User: The surface this minibinder covers, on a thioredoxin family protein from Actinomycetes, consists of an exposed strand and the loops and helices around it.

The target sequence is: MLIDFGADWCLDCRVLTELTQDPAVSAQLAEGFEVVSVDVGEFDRNLEVAQDLGVDLNTSGIPALVVLSPAGKVRVATNDGAFSSARSMTAPEVSAFLTKWAPAAE

The starting binder is: GNPPSEKEKNSSRERIDIRRGKNSLSVILRLGGRVVIAVTVKSKDGDYDIDAMKRALREKAKQHKSPRVKAMVRAAIKLIEILAERWKERANQ

Predicted structure:
Amino acid sequence: MLIDFGADWCLDCRVLTELTQDPAVSAQLAEGFEVVSVDVGEFDRNLEVAQDLGVDLNTSGIPALVVLSPAGKVRVATNDGAFSSARSMTAPEVSAFLTKWAPAAE
Amino acid sequence: GNPPSEKEKNSSRERIDIRRGKNSLSVILRLGGRVVIAVTVKSKDGDYDIDAMKRALREKAKQHKSPRVKAMVRAAIKLIEILAERWKERANQ
Repeated sequence: MLIDFGADWCLDCRVLTELTQDPAVSAQLAEGFEVVSVDVGEFDRNLEVAQDLGVDLNTSGIPALVVLSPAGKVRVATNDGAFSSARSMTAPEVSAFLTKWAPAAE
Repeated sequence: GNPPSEKEKNSSRERIDIRRGKNSLSVILRLGGRVVIAVTVKSKDGDYDIDAMKRALREKAKQHKSPRVKAMVRAAIKLIEILAERWKERANQ
């Protein structure tokens, strides 16, 4: 499962959404991930959900991504803020992340 | 039929909002900022009836015609299952 913490007002969240529409990225998501987008509002919603999954949104910023195994174990949480500057990212970079964390390796 | 509005086509971002209350658990699914499904189940002191939540979400999904909303419900159910296990583990500590 891939969990995306974000909000509609967030520019980097919207850029990440556009990057996921790249044909290769879109195919990887459709084939290997159950995608869930969780609303953080104005950093006033679902912060407890992020904490439960090992993400500190104040440190990571948004968008923040968590990859869970089928059993619900956290494989990665982007606490280093890897996606908070999505406007500087490319579709191949997003694809590389999905390749690294694809659930087929589990 | 009637095509969806331009706003719905261009701004239809799926988002899930999970609210844990002392006496309730709510799951709210939004599409383009609009609530498309909302389910609340009663709880006692944070002991949520997860099976009731899942049943209600599935029932709401059956009533919806949109494959996209049905997919949102399936994803929400999986997330709720994962979170419920984590909440249960914390309650036992």

How do they meet?

Reply: The binder's first strand pairs with the backbone of target S37 and D39, while its third helix lies across target M1, E34, V49 and L53. These structures, like every gain, loss or tie in affinity, are computed estimates rather than measurements. Each design is compared with the parent, meaning the best binder so far.

User: What happens to affinity with R to Y at position 30 and R to K at position 90?

Reply: Predicted affinity holds steady, so the parent stays. Binder Y30 gives up a salt bridge to target D39, while K90, still positive, preserves the one to target D52.

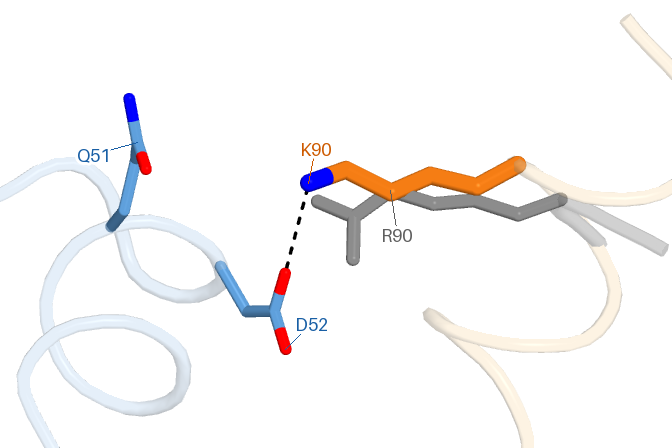
R to K at position 90 near target Q51 and D52, with the old side chain gray, the new orange and target residues blue. In every panel, a dashed line is a polar contact in that particular model; the text counts only contacts that most of the models share.

User: With R to T at position 13 and L to V at position 79, does the binder hold on differently?

Reply: Yes, its predicted hold weakens. Binder loop residue 13 loses its salt bridge to target D4 and hydrogen bonds to target T17 and S37. V79 still meets target M1 and adds target V36. Either replacement could be responsible.

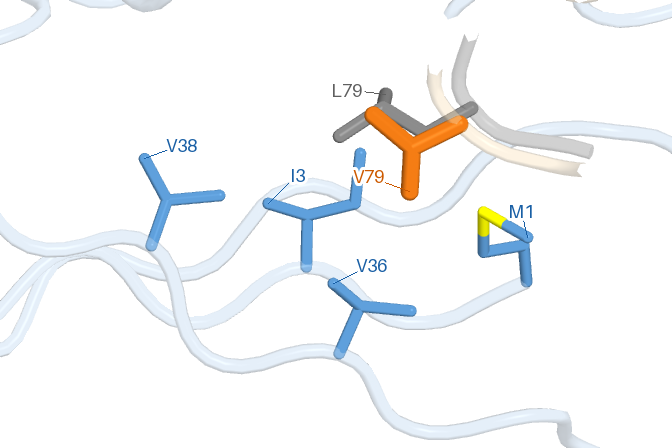
L to V at position 79, near target M1, I3, V36 and V38.

User: Would R to S at position 13 with R to H at position 20 mature affinity?

Reply: No, computed affinity stays flat. Binder S13 hydrogen-bonds to target D8 instead, and H20 trades salt bridges with target E48 and D52 for a hydrogen bond to the former. Neither arginine seems essential here.

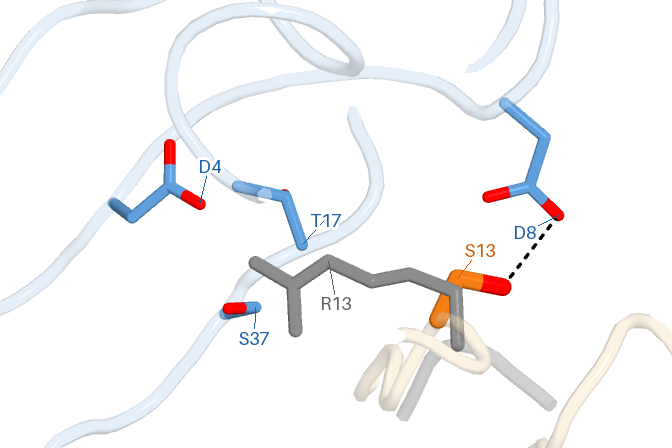
R to S at position 13, near target D4, D8, T17 and S37.

User: What do I to V at position 16 and M to Q at position 72 do to affinity?

Reply: Predicted affinity rises, and this design becomes the parent. Binder V16 retains the strand pairing and rests against target V36. Where methionine had no lasting contact, Q72 reaches from the third helix to hydrogen-bond with the backbone of target V35 and S37. An amide suits exposed backbone, though either replacement may contribute.

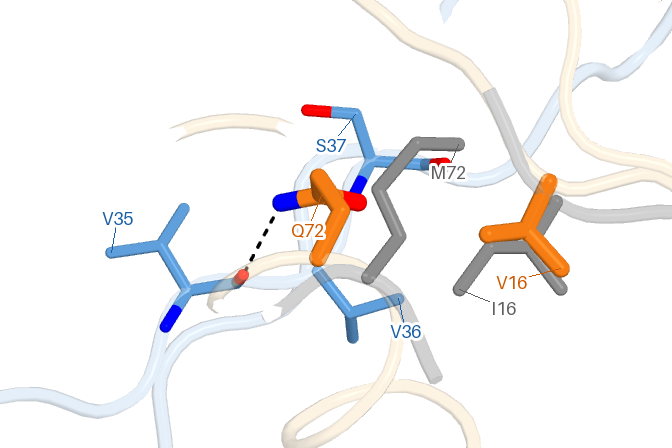
I to V at position 16 and M to Q at position 72, near target V35, V36 and S37.

User: Does the grip change with V to L at position 16 and I to Q at position 18?

Reply: Yes, the modelled grip is far weaker. The binder sits differently, losing position 16's strand pairing and position 18's backbone hydrogen bond to target N46. Valine and isoleucine branch close to the backbone and favor strands, so their removal may unsettle this one.

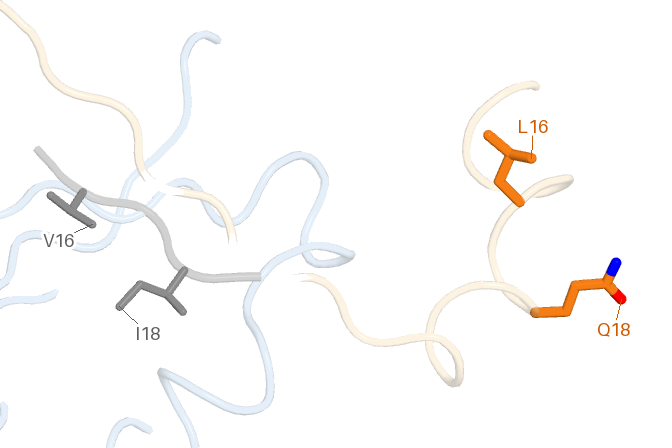
V to L at position 16 and I to Q at position 18, with the old binder overlaid on the new pose.

User: Are R to Y at position 15 and A to G at position 75 affinity-maturing?

Reply: Yes, predicted affinity improves, and both carry forward. Binder Y15 gives up salt bridges to target D4 and D8 but extends its packing from target G6, A7 and D39 onto S37 and V38. A flat ring plausibly suits that patch. G75 only grazes target V36, where alanine packed; its own contribution is unclear.

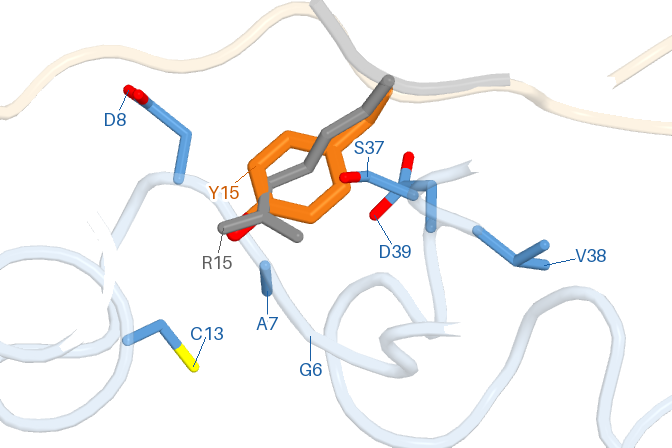
R to Y at position 15, near target G6, A7, S37, V38 and D39.

User: How does affinity respond to S to A at position 11 and Q to M at position 72?

Reply: It is predicted to fall. Binder A11 loses serine's contact with target R14 and E18, and M72 loses glutamine's packing on target V36 and hydrogen bonds to target S37. Both losses may matter.

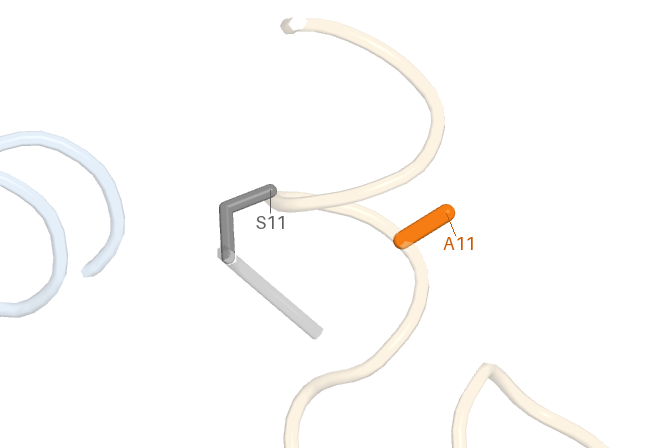
S to A at position 11, with the old binder overlaid on the new pose.

User: Do R to S at position 13 and D to Y at position 17 alter the hold?

Reply: Yes, the computed hold loosens. Binder S13 leaves target S37, and Y17 lies against target R45 and N46 without aspartate's hydrogen bond to the latter. Serine was tolerated earlier, which casts suspicion on tyrosine, although the parent was different then.

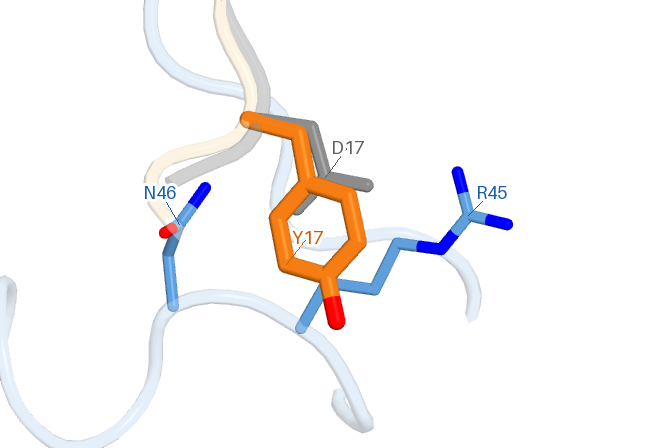
D to Y at position 17, near target R45 and N46.

User: Would S to R at position 12 with A to L at position 52 count as maturation?

Reply: No, predicted affinity is level. Binder R12 turns a glancing contact into a salt bridge with target D8, but nearby positive target R14 may offset it. Binder position 52 has no stable contact either way.

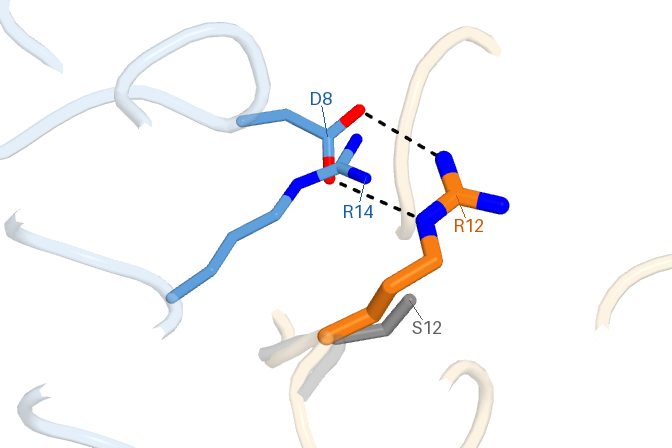
S to R at position 12, near target D8 and R14.

User: What happens when S to R at position 12 comes with L to I at position 29?

Reply: Expected affinity hardly moves. Binder R12 meets the same attraction and repulsion, and neither residue at 29 engages the target. The parent is unchanged.

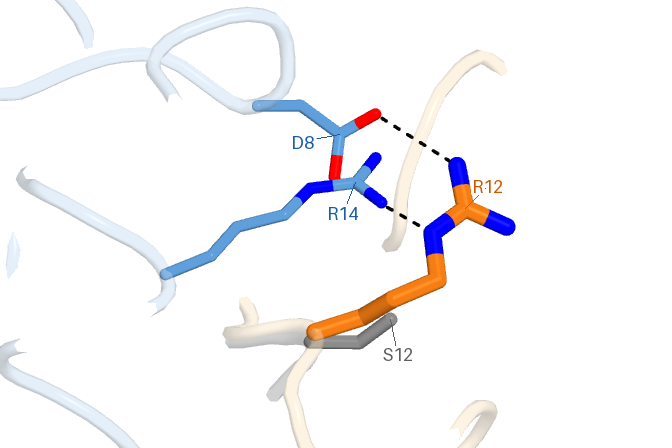
S to R at position 12, with target D8 and R14 alongside.

User: Does it bind differently with Y to R at position 15 and K to L at position 78?

Reply: Yes, predicted binding weakens. Binder R15 regains its salt bridges to target D4 and D8 but leaves target S37 and V38, while L78 keeps contact with target M1 and adds target E34. This suggests the ring outweighs the charge, though leucine may share the blame.

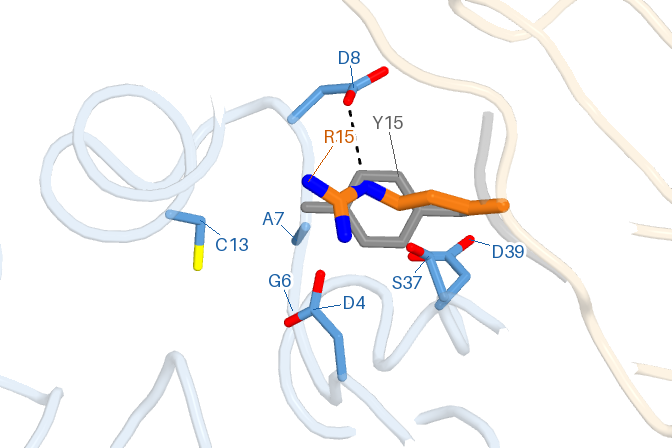
Y to R at position 15, near target D4, D8, S37 and D39.

User: Is V to T at position 16 with G to N at position 75 a maturing change?

Reply: No, it erodes computed affinity. Binder T16 keeps the strand pairing but brings a hydroxyl beside nonpolar target V36. N75 gains contacts with target E34 and V35, while binder Q72 comes off target V36. Polarity or crowding could explain the loss.

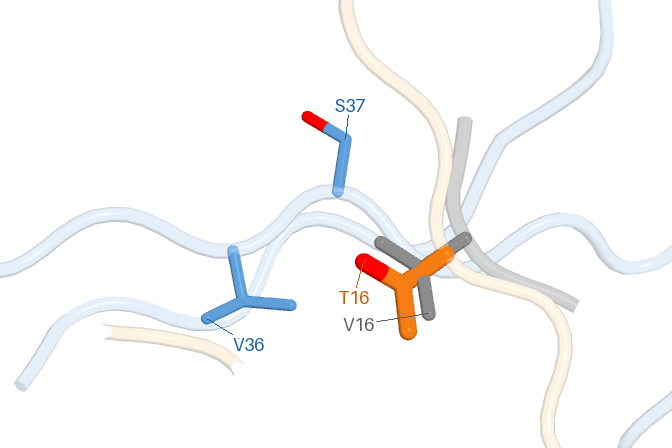
V to T at position 16, near target V36 and S37.

User: What becomes of affinity with D to F at position 17 and L to Q at position 79?

Reply: Predicted affinity drops sharply. No reliable bound arrangement emerges, so new contacts cannot explain it. Chemically, phenylalanine cannot supply binder D17's hydrogen bond to target N46, and glutamine is a more polar neighbor for target V36 than leucine.

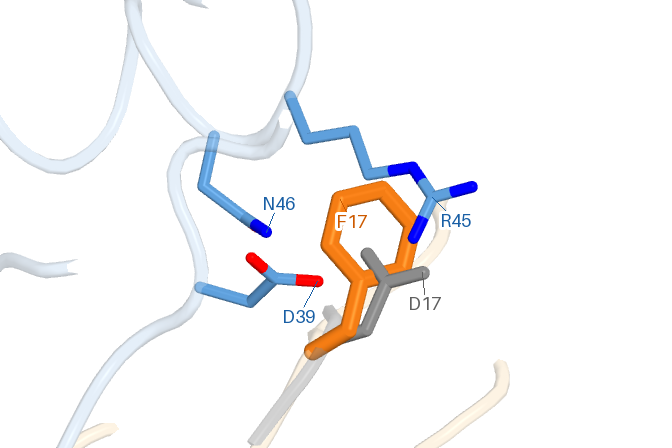
D to F at position 17, overlaid on the parent's pose near target D39, R45 and N46.

User: Is the hold any different with V to K at position 16 and G to R at position 32?

Reply: Yes, it is predicted to be much weaker. Strand pairing survives, but binder K16 brings a long, charged side chain against target V36, and binder Q72 loses its packing there. Position 32 merely brushes target D8 before and after, making lysine the likelier cause.

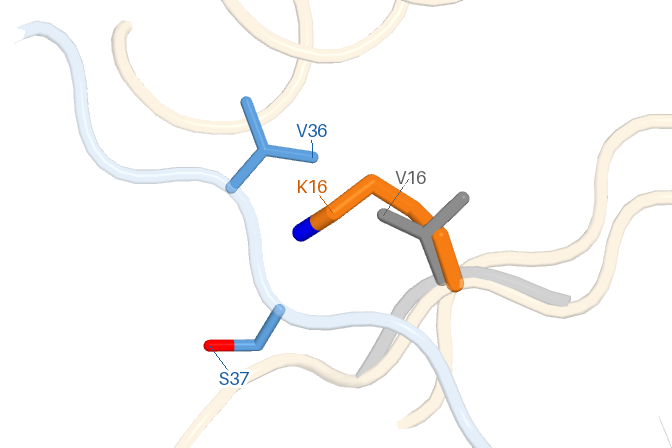
V to K at position 16, near target V36 and S37.

User: Would R to E at position 20 and R to K at position 90 mature the binder?

Reply: No, modelled affinity stays flat. Binder E20 loses the salt bridge to target E48, which appears dispensable, and K90 again maintains the pairing with target D52.

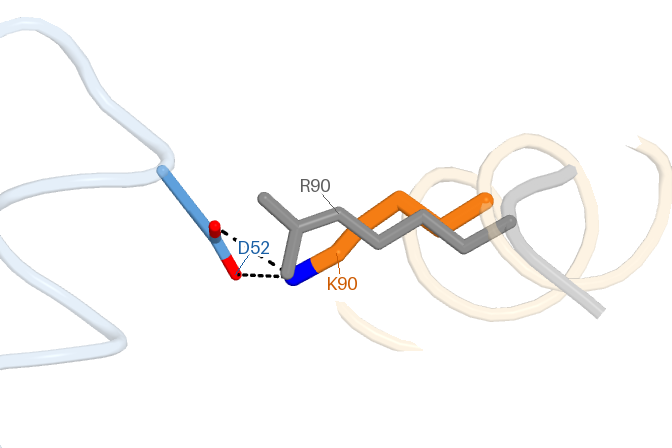
R to K at position 90, near target D52.

User: Where does affinity go with N to L at position 10 and Y to T at position 15?

Reply: It falls steeply in the prediction. Binder L10 exchanges a backbone hydrogen bond to target Q21 for contact with target R14. Of the patch that tyrosine covers, the small T15 reaches only target D39, which probably accounts for much of the loss.

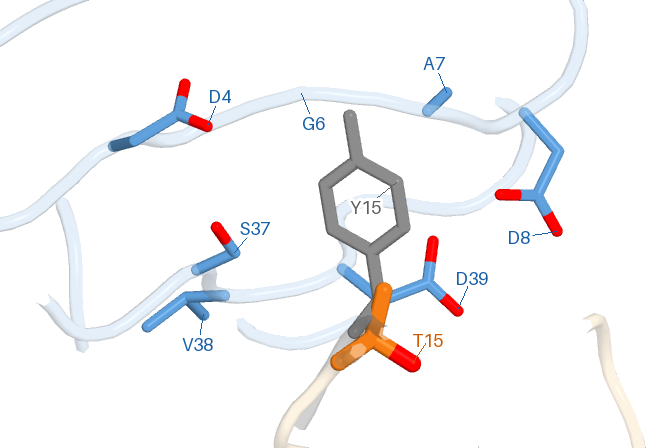
Y to T at position 15, near target G6, A7, S37, V38 and D39.

User: Do K to R at position 7 and Q to S at position 72 change the grip?

Reply: Not really; the predicted grip is much the same. Binder S72 loses the hydrogen bonds to target S37, while R7 forms a salt bridge with target E18, which lysine only skimmed. The effects may cancel, or glutamine may matter less than its contacts suggest.

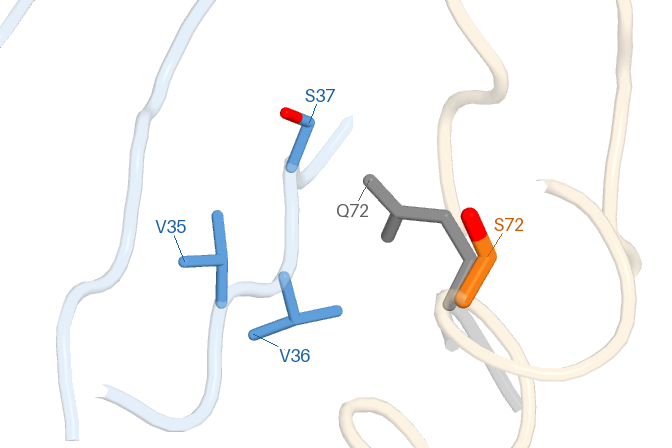
Q to S at position 72, near target V35, V36 and S37.

User: Does N to Q at position 10 with I to H at position 18 mature affinity?

Reply: No, computed affinity is far lower. Binder position 10 moves from target Q21 to target D8. H18 keeps the backbone hydrogen bond to target N46, so its own contacts explain little, but binder S11 and R13 lose their packing, suggesting a wider shift.

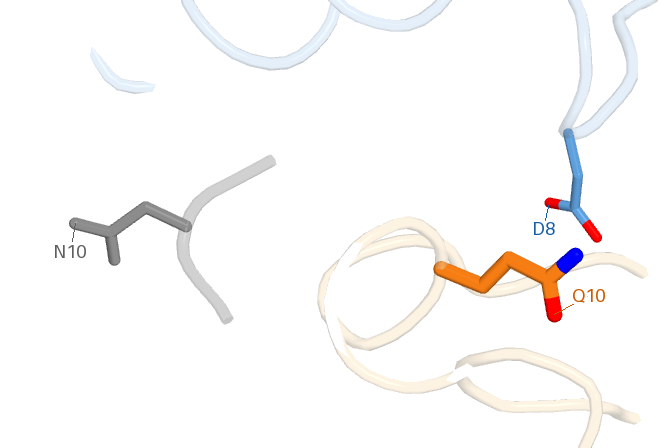
N to Q at position 10 near target D8, with the old binder overlaid on the new pose.

User: What happens with N to Q at position 10 and R to K at position 86?

Reply: Predicted affinity holds steady. Binder Q10 loses the bond to target Q21, and K86 rests on target D52 without arginine's hydrogen bonds to the backbone of target D52 and G72. Since Q10 is tolerated here, H18 probably drives the previous design's loss.

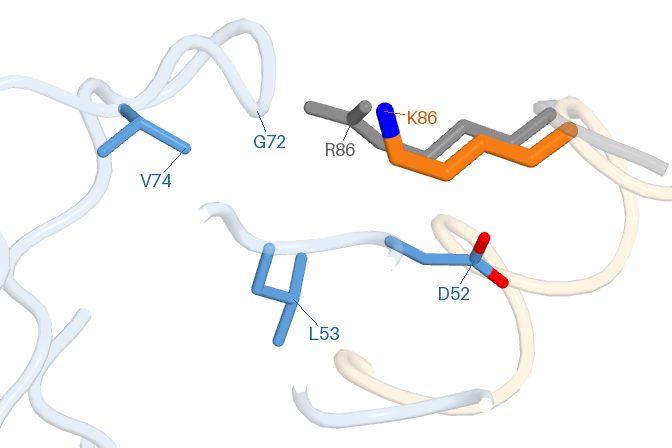
R to K at position 86, near target D52, L53, G72 and V74.

User: Which design is best overall?

Reply: The one carrying R to Y at position 15, I to V at position 16, M to Q at position 72 and A to G at position 75. It is predicted to bind far better than the start.

Its sequence is: GNPPSEKEKNSSREYVDIRRGKNSLSVILRLGGRVVIAVTVKSKDGDYDIDAMKRALREKAKQHKSPRVKAQVRGAIKLIEILAERWKERANQ

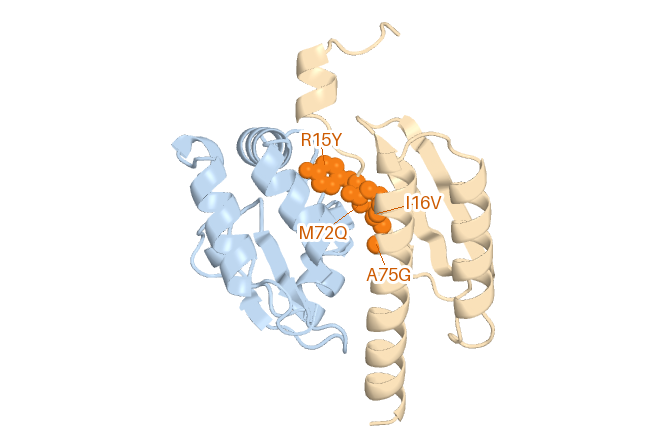
The final complex, with the target pale blue, the binder pale orange and side chains that differ from the start as orange spheres.

User: What does this target want from a binder?

Reply: The predictions favor a strand paired with target S37 and D39. It carries an aromatic ring at 15, a compact nonpolar residue at 16 against target V36, aspartate at 17 for target N46, and isoleucine at 18. On the third helix they favor glutamine at 72, perhaps replaceable by serine, little bulk at 75 and leucine at 79. Either arginine or lysine at 90 serves target D52.

They disfavor arginine or threonine at 15, polar or long side chains at 16, aromatics at 17 and polar residues at 18, while salt bridges from 12 or 20 seem to add little. Because the replacements come in pairs, each of these preferences is an inference.